A tryptophan on a strand of the Bacillus phage head closure protein marks the site studied here, a surface of aromatic and aliphatic side chains mixed with charged ones.

Target sequence: MDFSRLDTPISFIKIKNGKDKNGENAEVKETLFWCFAEIKDQKLRDKVATLGTVLEDTITFIVRYDQPMKITNDMKVLYDEELYEIKDVLPNSRKKDMRDIVVKKVG

Starting minibinder, 68 residues: SDFEELKEFMRILRELLKKKILEKDGTFRVIADAKPLSPKQREAFVEQMKLALKYDPKVKNVIVELIN

Predicted starting complex, target first:
């Protein structure tokens, strides 16, 4: 009997290039913050409409807007041990205090 | 690595919750096993749980009980 839909933890990560003046480059995954999210149900109609587009096979997370920092498209999302890139951050259609975060699995 | 530690932390978060109860007076009570969490992680968990429950208009108050 779960009345809260925000029950899925996700983490926001920024990938930075480590600077190496001696010729060594490295990517560093910096953890920014985490929050609870809801996974938005995808209707079959939406699945058909996105086939062959950049939105094919995306997941949409719904989160509260009042997080420790602003969510930006250059961040990555860690969900269920996998990294996702952020395709879009949109106001939620029903609630002004929520944001839709559209993500697609990296690689 | 720090990334592997983050993945483990996120896995632990999914398993912390022992019980969630909405009481008649509108109090939502969360009981969570906080043994694997540092003090800062415990603070973040409580803050994020309270944020998540602000979404539900039936919830008047949130109590997060951490079990050590």
């Amino acid at each position: 009997m779960d009345f809260s839909r925000l029950d899925t933890p996700i983490s926001f990560i920024k990938i930075k290039n480590g600077k190496d003046k001696n010729g060594e480059n490295a990517e560093v995954k910096e953890t920014l913050f985490w929050c609870f999210a809801e996974i938005k149900d995808q209707k079959l109609r939406d699945k058909v409409a996105t086939l062959g587009t950049v939105l094919e096979d995306t997941i949409t997370f719904i989160v509260r807007y009042d997080q420790p920092m602003k969510i930006t498209n250059d961040m990555k999302v860690l969900y269920d041990e996998e990294l996702y890139e952020i395709k879009d951050v949109l106001p939620n259609s029903r609630k002004k205090d929520m944001r839709d975060i559209v993500v697609k699995k990296v690689g | 690595s720090d990334f592997e530690e983050l993945k483990e932390f996120m896995r632990i978060l999914r398993e912390l919750l022992k019980k969630k109860i909405l009481e008649k007076d509108g109090t939502f009570r969360v009981i969570a096993d906080a043994k694997p969490l540092s003090p800062k992680q415990r603070e973040a968990f409580v803050e994020q749980m309270k944020l998540a429950l602000k979404y539900d208009p039936k919830v008047k108050n949130v109590i997060v009980e951490l079990i050590n």

Every structure and outcome below is a computed prediction, with no binding experiment behind it.

The binder's first helix lies against the target's strands, around Pro9, Trp34 and Leu78. Its second helix and the following loop reach target Phe36, Arg64 and Phe3. Each step makes substitutions in the parent sequence, the best binder so far, and they are carried forward only if the variant ranks better.

## Step 1: Positions 52 and 59

Binder Ala52 sits against target Leu6 and Phe36, and binder Val59 against target Phe3. What follows from changing alanine 52 to methionine and valine 59 to tyrosine?

The variant ranks far worse and cannot be placed reliably on the target. The larger side chains may crowd the interface, though neither can be blamed separately.

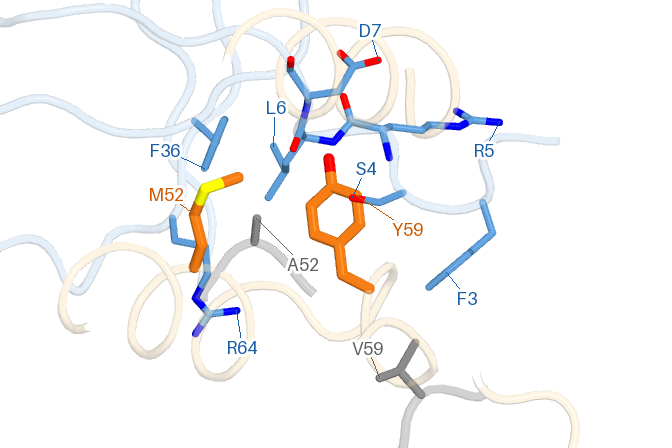
Alanine 52 to methionine and valine 59 to tyrosine, overlaid on the parent's pose, with old side chains gray, new ones orange and target residues, including Phe3, Leu6 and Phe36, blue. Only one of the repeated predictions is pictured each time, with dashes for its possible hydrogen bonds; the text follows the consensus of the predictions, so the two can differ.

## Step 2: Positions 9 and 45

Binder Phe9 and Phe45, one on each helix, meet target Trp34 and Phe36 respectively. How does changing phenylalanine 9 to tyrosine and phenylalanine 45 to aspartate play out?

This pair ranks much worse, with no dependable binding arrangement. Putting a charge against an aromatic ring is the likelier cause, but the tyrosine may contribute.

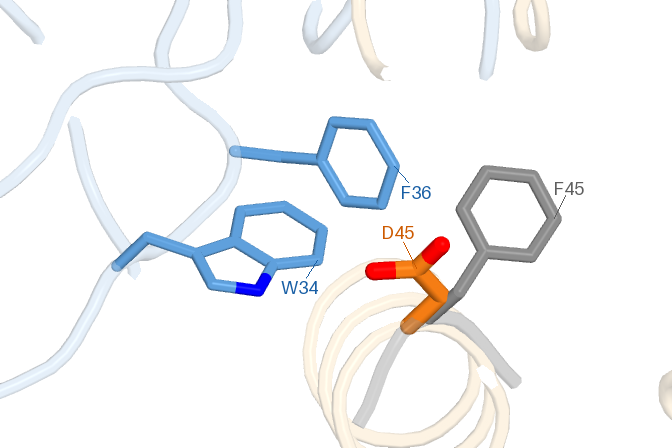
Phenylalanine 45 to aspartate, beside target Trp34 and Phe36.

## Step 3: Positions 20 and 56

On the binder's first strand, Lys20 has no lasting partner, while its loop residue Asp56 touches target Phe3. What about lysine 20 to histidine with aspartate 56 to phenylalanine?

The ranking hardly moves, so the parent sequence stays. The histidine grazes target Ser4, and the phenylalanine meets target Met1, Asp2, Phe3 and Leu6. Wider contact brings no evident net gain.

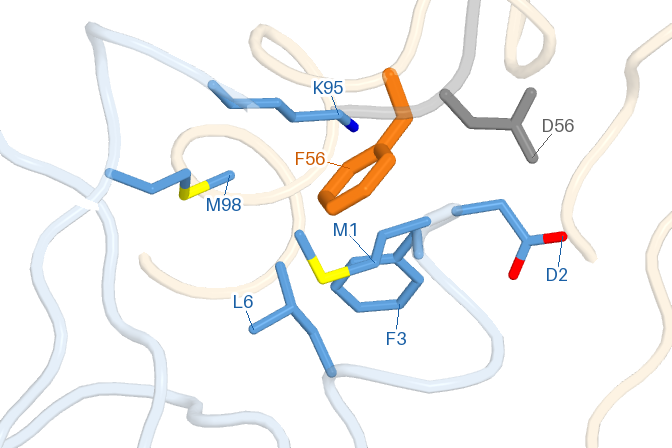
Aspartate 56 to phenylalanine, near target Met1, Asp2, Phe3 and Leu6.

## Step 4: Positions 51 and 53

In the binder's second helix, Leu51 rests on target Arg64 and Leu53 on target Phe3. What comes of changing leucine 51 to phenylalanine and leucine 53 to valine?

The design ranks better and becomes the parent sequence. The new ring lies against target Arg64 and Asp66, and its backbone hydrogen-bonds to that arginine. The valine keeps the contact with target Phe3, while binder Lys54 loses its salt bridge to target Asp66. A ring plausibly suits arginine's flat charged group, although the gain belongs to the pair.

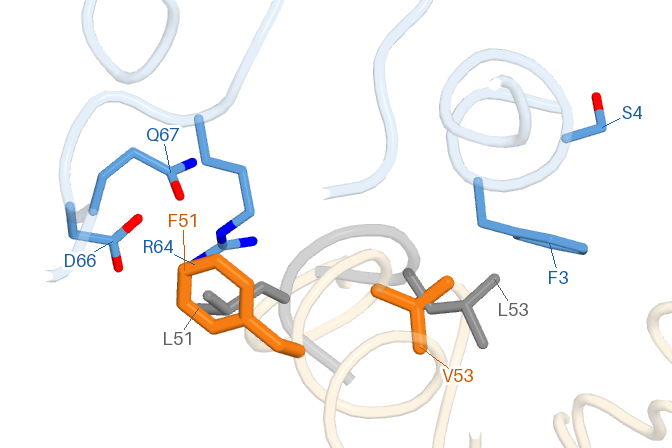
Leucine 51 to phenylalanine and leucine 53 to valine, with target Phe3, Arg64 and Asp66.

## Step 5: Position 55

Binder Tyr55, in the loop after the second helix, only brushes target Arg64. Does changing tyrosine 55 to aspartate matter?

It ranks better, and the substitution joins the parent sequence. The aspartate forms a salt bridge with target Arg64. Binder Lys54 regains its bridge to target Asp66 and also settles against the arginine. The added negative charge probably complements the arginine and makes the nearby lysine easier to accommodate.

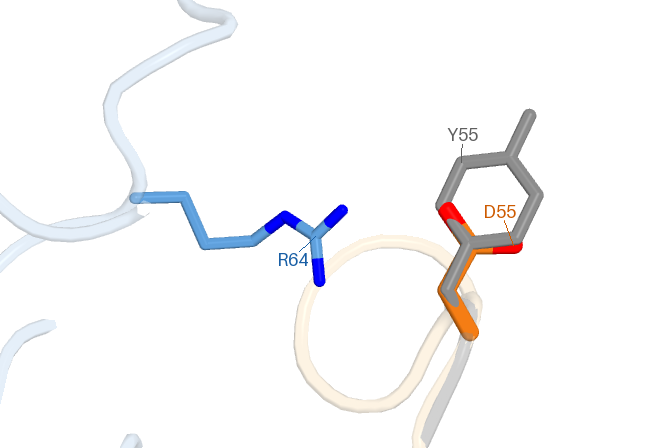
Tyrosine 55 to aspartate, next to target Arg64.

## Step 6: Positions 7 and 53

Binder Lys7, in the first helix, leans on target Leu78, and binder Val53 on target Phe3. How do lysine 7 to isoleucine and valine 53 to aspartate fare?

Together they rank far worse. The isoleucine touches target Leu78 and Glu81, but the aspartate holds no steady contact, and binder Phe51 loses its backbone hydrogen bond. Removing a nonpolar partner from target Phe3 seems the larger problem, though it is not tested alone.

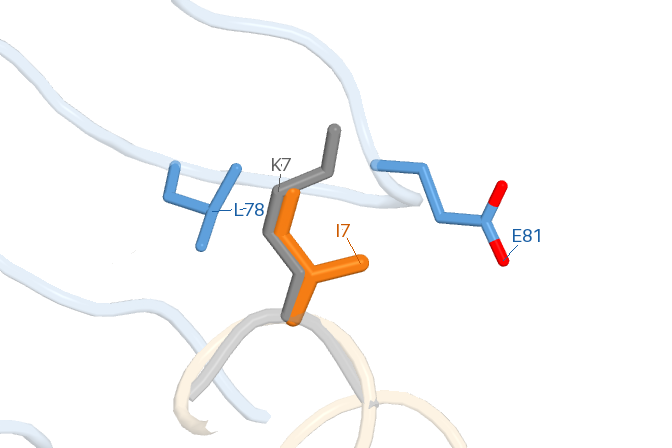
Lysine 7 to isoleucine, with target Leu78 and Glu81.

## Step 7: Positions 49 and 56

Met49, in the binder's second helix, contacts target Phe36. Binder Asp56 touches target Phe3 and now hydrogen-bonds to its backbone. What happens with methionine 49 to phenylalanine and aspartate 56 to asparagine?

The result ranks much worse. Both residues keep their neighbours, but the hydrogen bonds from binder positions 56 and 51 disappear. Those losses or the rigid ring could be responsible; step 3 shows that an earlier parent tolerates losing this aspartate.

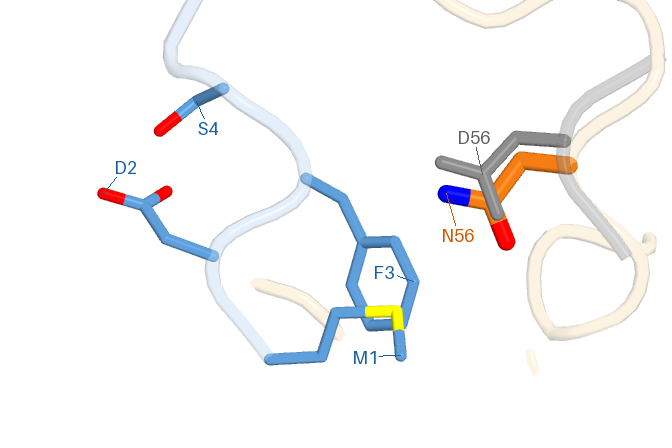
Aspartate 56 to asparagine, alongside target Met1 through Ser4.

## Step 8: Position 52

Ala52, in the binder's second helix, touches target Leu6. Where does alanine 52 to tryptophan leave the design?

It ranks far worse. The tryptophan reaches target Phe3, Leu6, Asp7 and Phe36 and hydrogen-bonds to the target backbone. However, the binder loses Lys20's salt bridge, Phe45's contact with target Phe36 and Phe51's backbone hydrogen bond. The bulk apparently pushes other parts of the interface out of place.

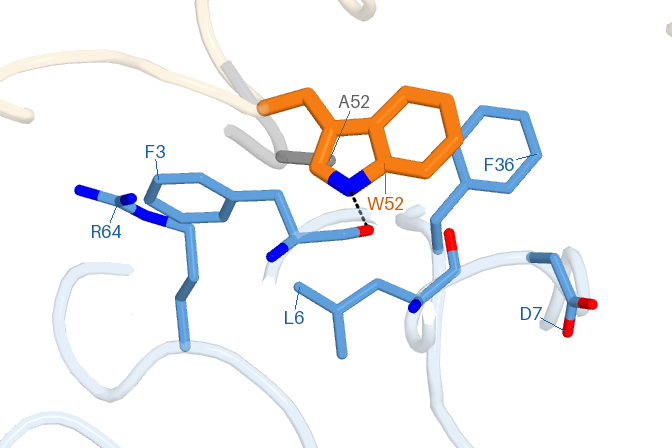
Alanine 52 to tryptophan, among target Phe3, Leu6, Asp7 and Phe36.

## Step 9: Position 15

Glu15, on the binder's first helix, makes no consistent target contact. What is the effect of glutamate 15 to asparagine?

The variant ranks about level with the parent sequence and is not kept. The asparagine finds no partner either, which probably explains the indifference.

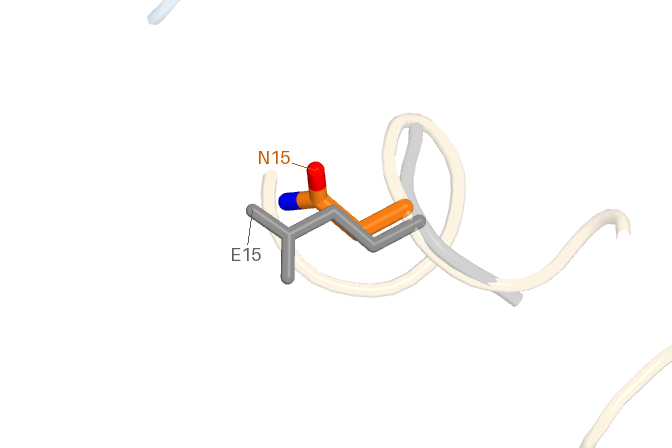
Glutamate 15 to asparagine, with no target residue near enough to draw.

## Step 10: Positions 51 and 52

Binder Phe51 lies on target Arg64 and Asp66, and binder Ala52 on target Leu6. What if the substitutions are phenylalanine 51 to tyrosine and alanine 52 to isoleucine?

This combination ranks worse. The tyrosine hydrogen-bonds to target Asp66 instead of Arg64, and the isoleucine adds contact with target Phe36. Binder Lys20 loses its salt bridge and binder Asp56 its hydrogen bond. Crowding at position 52 would fit step 8, without clearing the tyrosine.

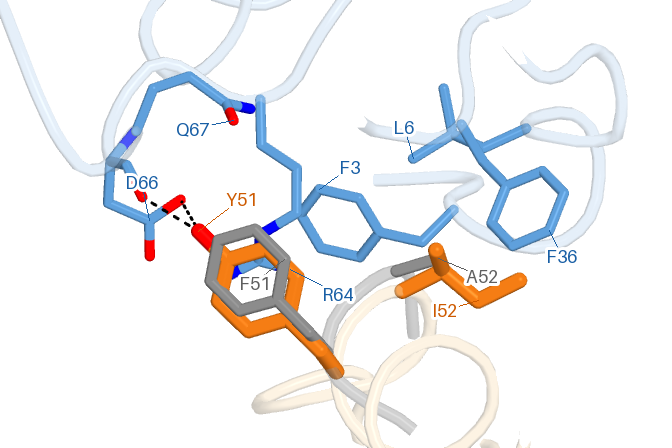
Phenylalanine 51 to tyrosine and alanine 52 to isoleucine, with target Leu6, Phe36, Arg64 and Asp66.

## Step 11: Position 20

In the current parent sequence, Lys20 forms a salt bridge with target Asp7 and a hydrogen bond to the backbone of target Ser4. How does lysine 20 to glutamine compare?

Glutamine ranks worse. It merely skims target Ser4, Leu6 and Asp7, and binder Phe51 and Asp56 lose their hydrogen bonds. The positive charge seems to matter now that it has a partner, which it lacks in step 3.

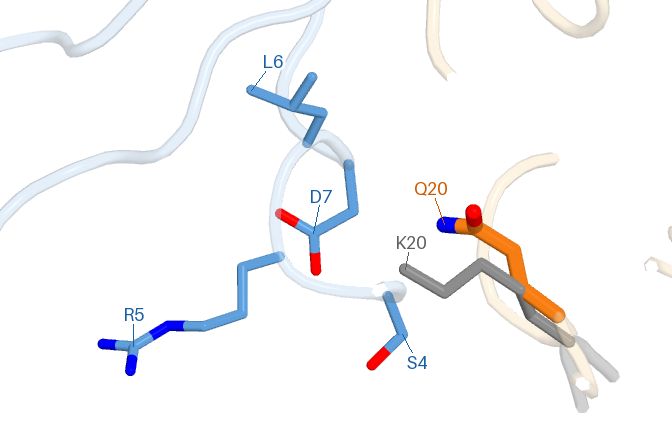
Lysine 20 to glutamine, near target Ser4 through Asp7.

## Step 12: Positions 28 and 55

Phe28, on the binder's second strand, touches target Ser4, while binder Asp55 pairs with target Arg64. What do phenylalanine 28 to isoleucine and aspartate 55 to methionine do?

They leave the design ranking much worse. The isoleucine meets target Phe3, the methionine meets target Asp97, and the salt bridge to the arginine is gone. Step 5 suggests that this loss matters, although binder Lys20 also gives up its hydrogen bond.

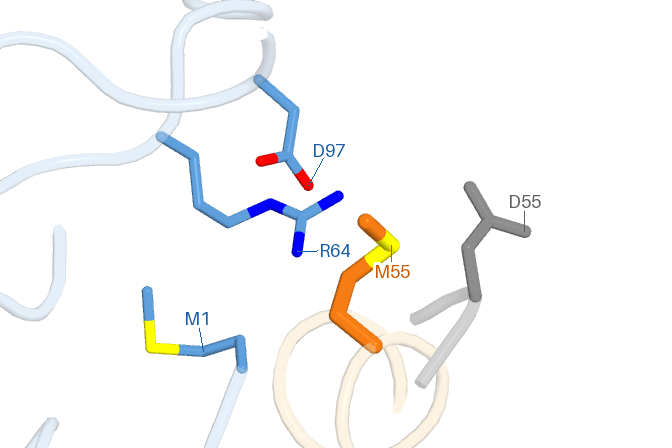
Aspartate 55 to methionine, with target Met1, Arg64 and Asp97.

## Step 13: Positions 51 and 54

Binder Phe51 and the loop's Lys54 both contact target Arg64 and Asp66, the lysine forming a salt bridge with the latter. What results from phenylalanine 51 to aspartate and lysine 54 to methionine?

The variant ranks far worse. The aspartate keeps only the backbone hydrogen bond, and the methionine scarcely reaches target Arg64. Losing both the ring's packing and the salt bridge probably outweighs any benefit from another acid near the arginine.

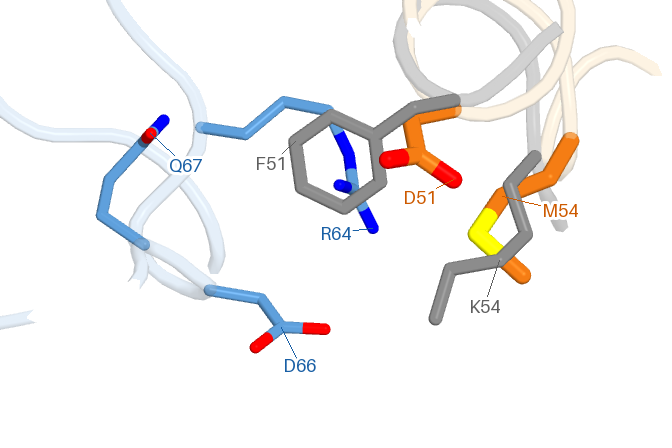
Phenylalanine 51 to aspartate and lysine 54 to methionine, beside target Arg64, Asp66 and Gln67.

## Step 14: Positions 10 and 11

In the binder's first helix, Met10 nestles against target Pro9, Ile10 and Trp34, and its neighbour Arg11 touches target Glu81. How about methionine 10 to isoleucine with arginine 11 to glutamate?

The pair ranks worse. The isoleucine trades target Ile10 for Ser11, and the glutamate sits close to target Asp80 and Glu81. Repulsion between acids is a reasonable explanation, perhaps compounded by altered packing.

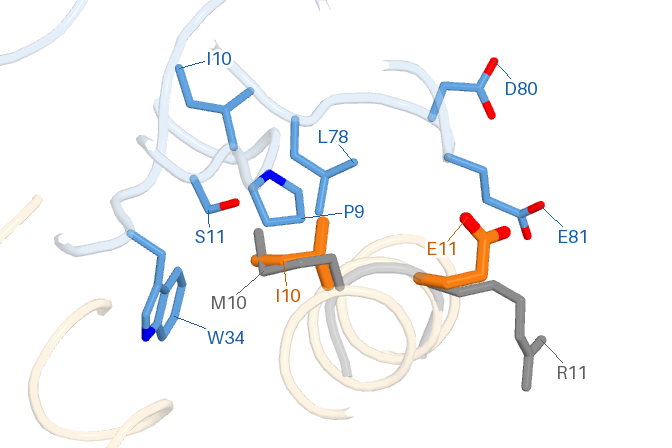
Methionine 10 to isoleucine and arginine 11 to glutamate, with target Pro9, Trp34, Asp80 and Glu81.

## Step 15: Positions 20 and 44

Binder Lys20 engages target Ser4 and Asp7, while Ala44 in the binder's second helix just reaches target Trp34. Where do lysine 20 to valine and alanine 44 to serine land?

They rank worse than the parent sequence. The serine gains a hydrogen bond to target Trp34, but the valine has no stable partner. As in step 11, the missing lysine is the probable cost.

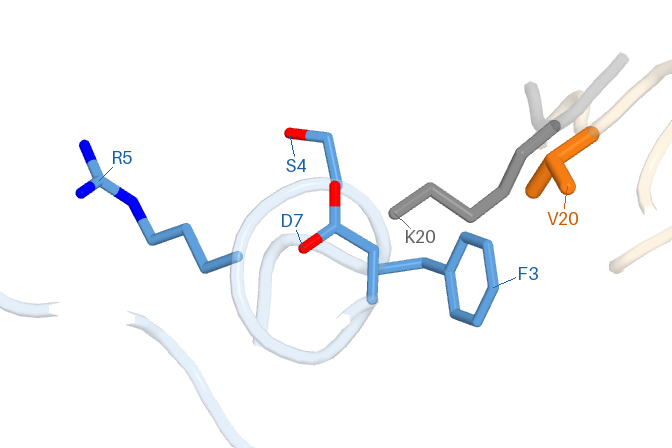
Lysine 20 to valine, near target Ser4 and Asp7.

## Step 16: Position 51

Binder Phe51 spans target Arg64 and Asp66. What does changing phenylalanine 51 to tryptophan bring?

With the larger ring, the design ranks worse. The tryptophan keeps target Asp66 but loses both packing and the hydrogen bond with target Arg64, and binder Lys54 no longer rests against that arginine. Ring size and shape appear to count as well as aromatic character.

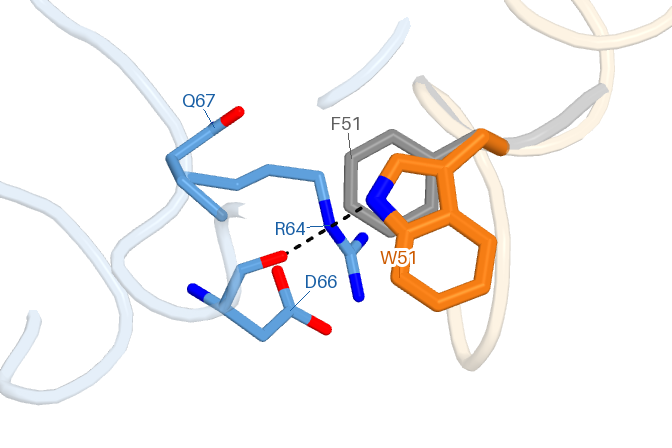
Phenylalanine 51 to tryptophan, with target Arg64, Asp66 and Gln67.

## Step 17: Position 58

Lys58, in a binder loop, makes glancing contact with target Asp2. How does lysine 58 to arginine rank?

It comes out about the same, so the parent sequence stands. The arginine forms a salt bridge with target Asp2, but binder Lys54 loses its backbone hydrogen bond to target Arg64, and binder Asp55 approaches the like-charged target Asp66. These changes may cancel out.

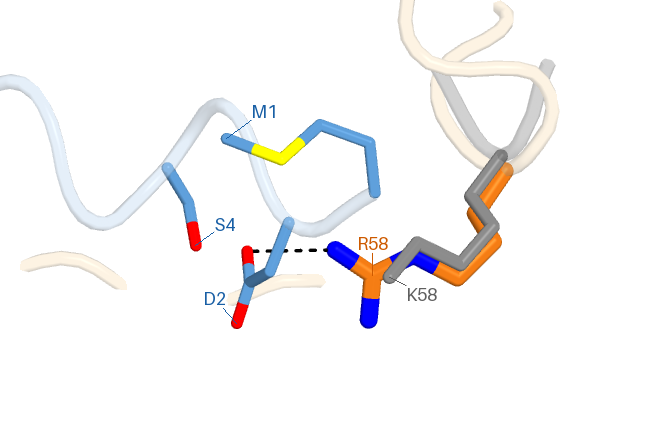
Lysine 58 to arginine, beside target Met1, Asp2 and Ser4.

## What the target wants

The best design comes from step 5 and ranks far better than the start. It carries leucine 51 to phenylalanine, leucine 53 to valine and tyrosine 55 to aspartate, and its interface is predicted with confidence.

Final sequence: SDFEELKEFMRILRELLKKKILEKDGTFRVIADAKPLSPKQREAFVEQMKFAVKDDPKVKNVIVELIN

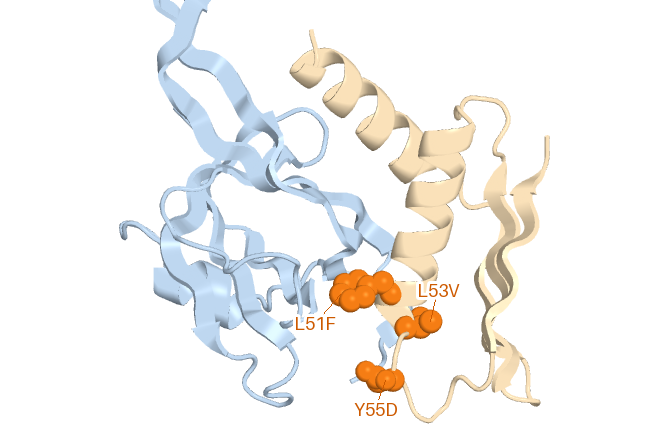
The final complex, with the target pale blue, the binder pale orange and side chains that differ from the start as orange spheres.

The predictions favor a nonpolar core. Binder Phe3, Leu6, Phe9, Met10 and Leu13 cover the target's strands, though none is tested alone. Binder Phe45 and Met49 meet target Phe36, and binder Val53 meets target Phe3. Of the residues tried, a small alanine suits binder position 52 best, and phenylalanine suits position 51.

Around that core, they favor complementary charges: binder Asp55 with target Arg64 and binder Lys20 with target Asp7. With less direct support, they also favor binder Lys54 by target Asp66, binder Arg11 and Arg14 by target Glu81 and Asp80, and binder Asp56 at the backbone of target Phe3.

They argue against bulk at binder position 52, tryptophan at 51 and removing the charge at 20 or 55. Acids at binder positions 11, 45, 51 and 53 also look unfavorable, though each appears only in a paired substitution. Above all, they favor keeping this network intact over adding contacts that displace it.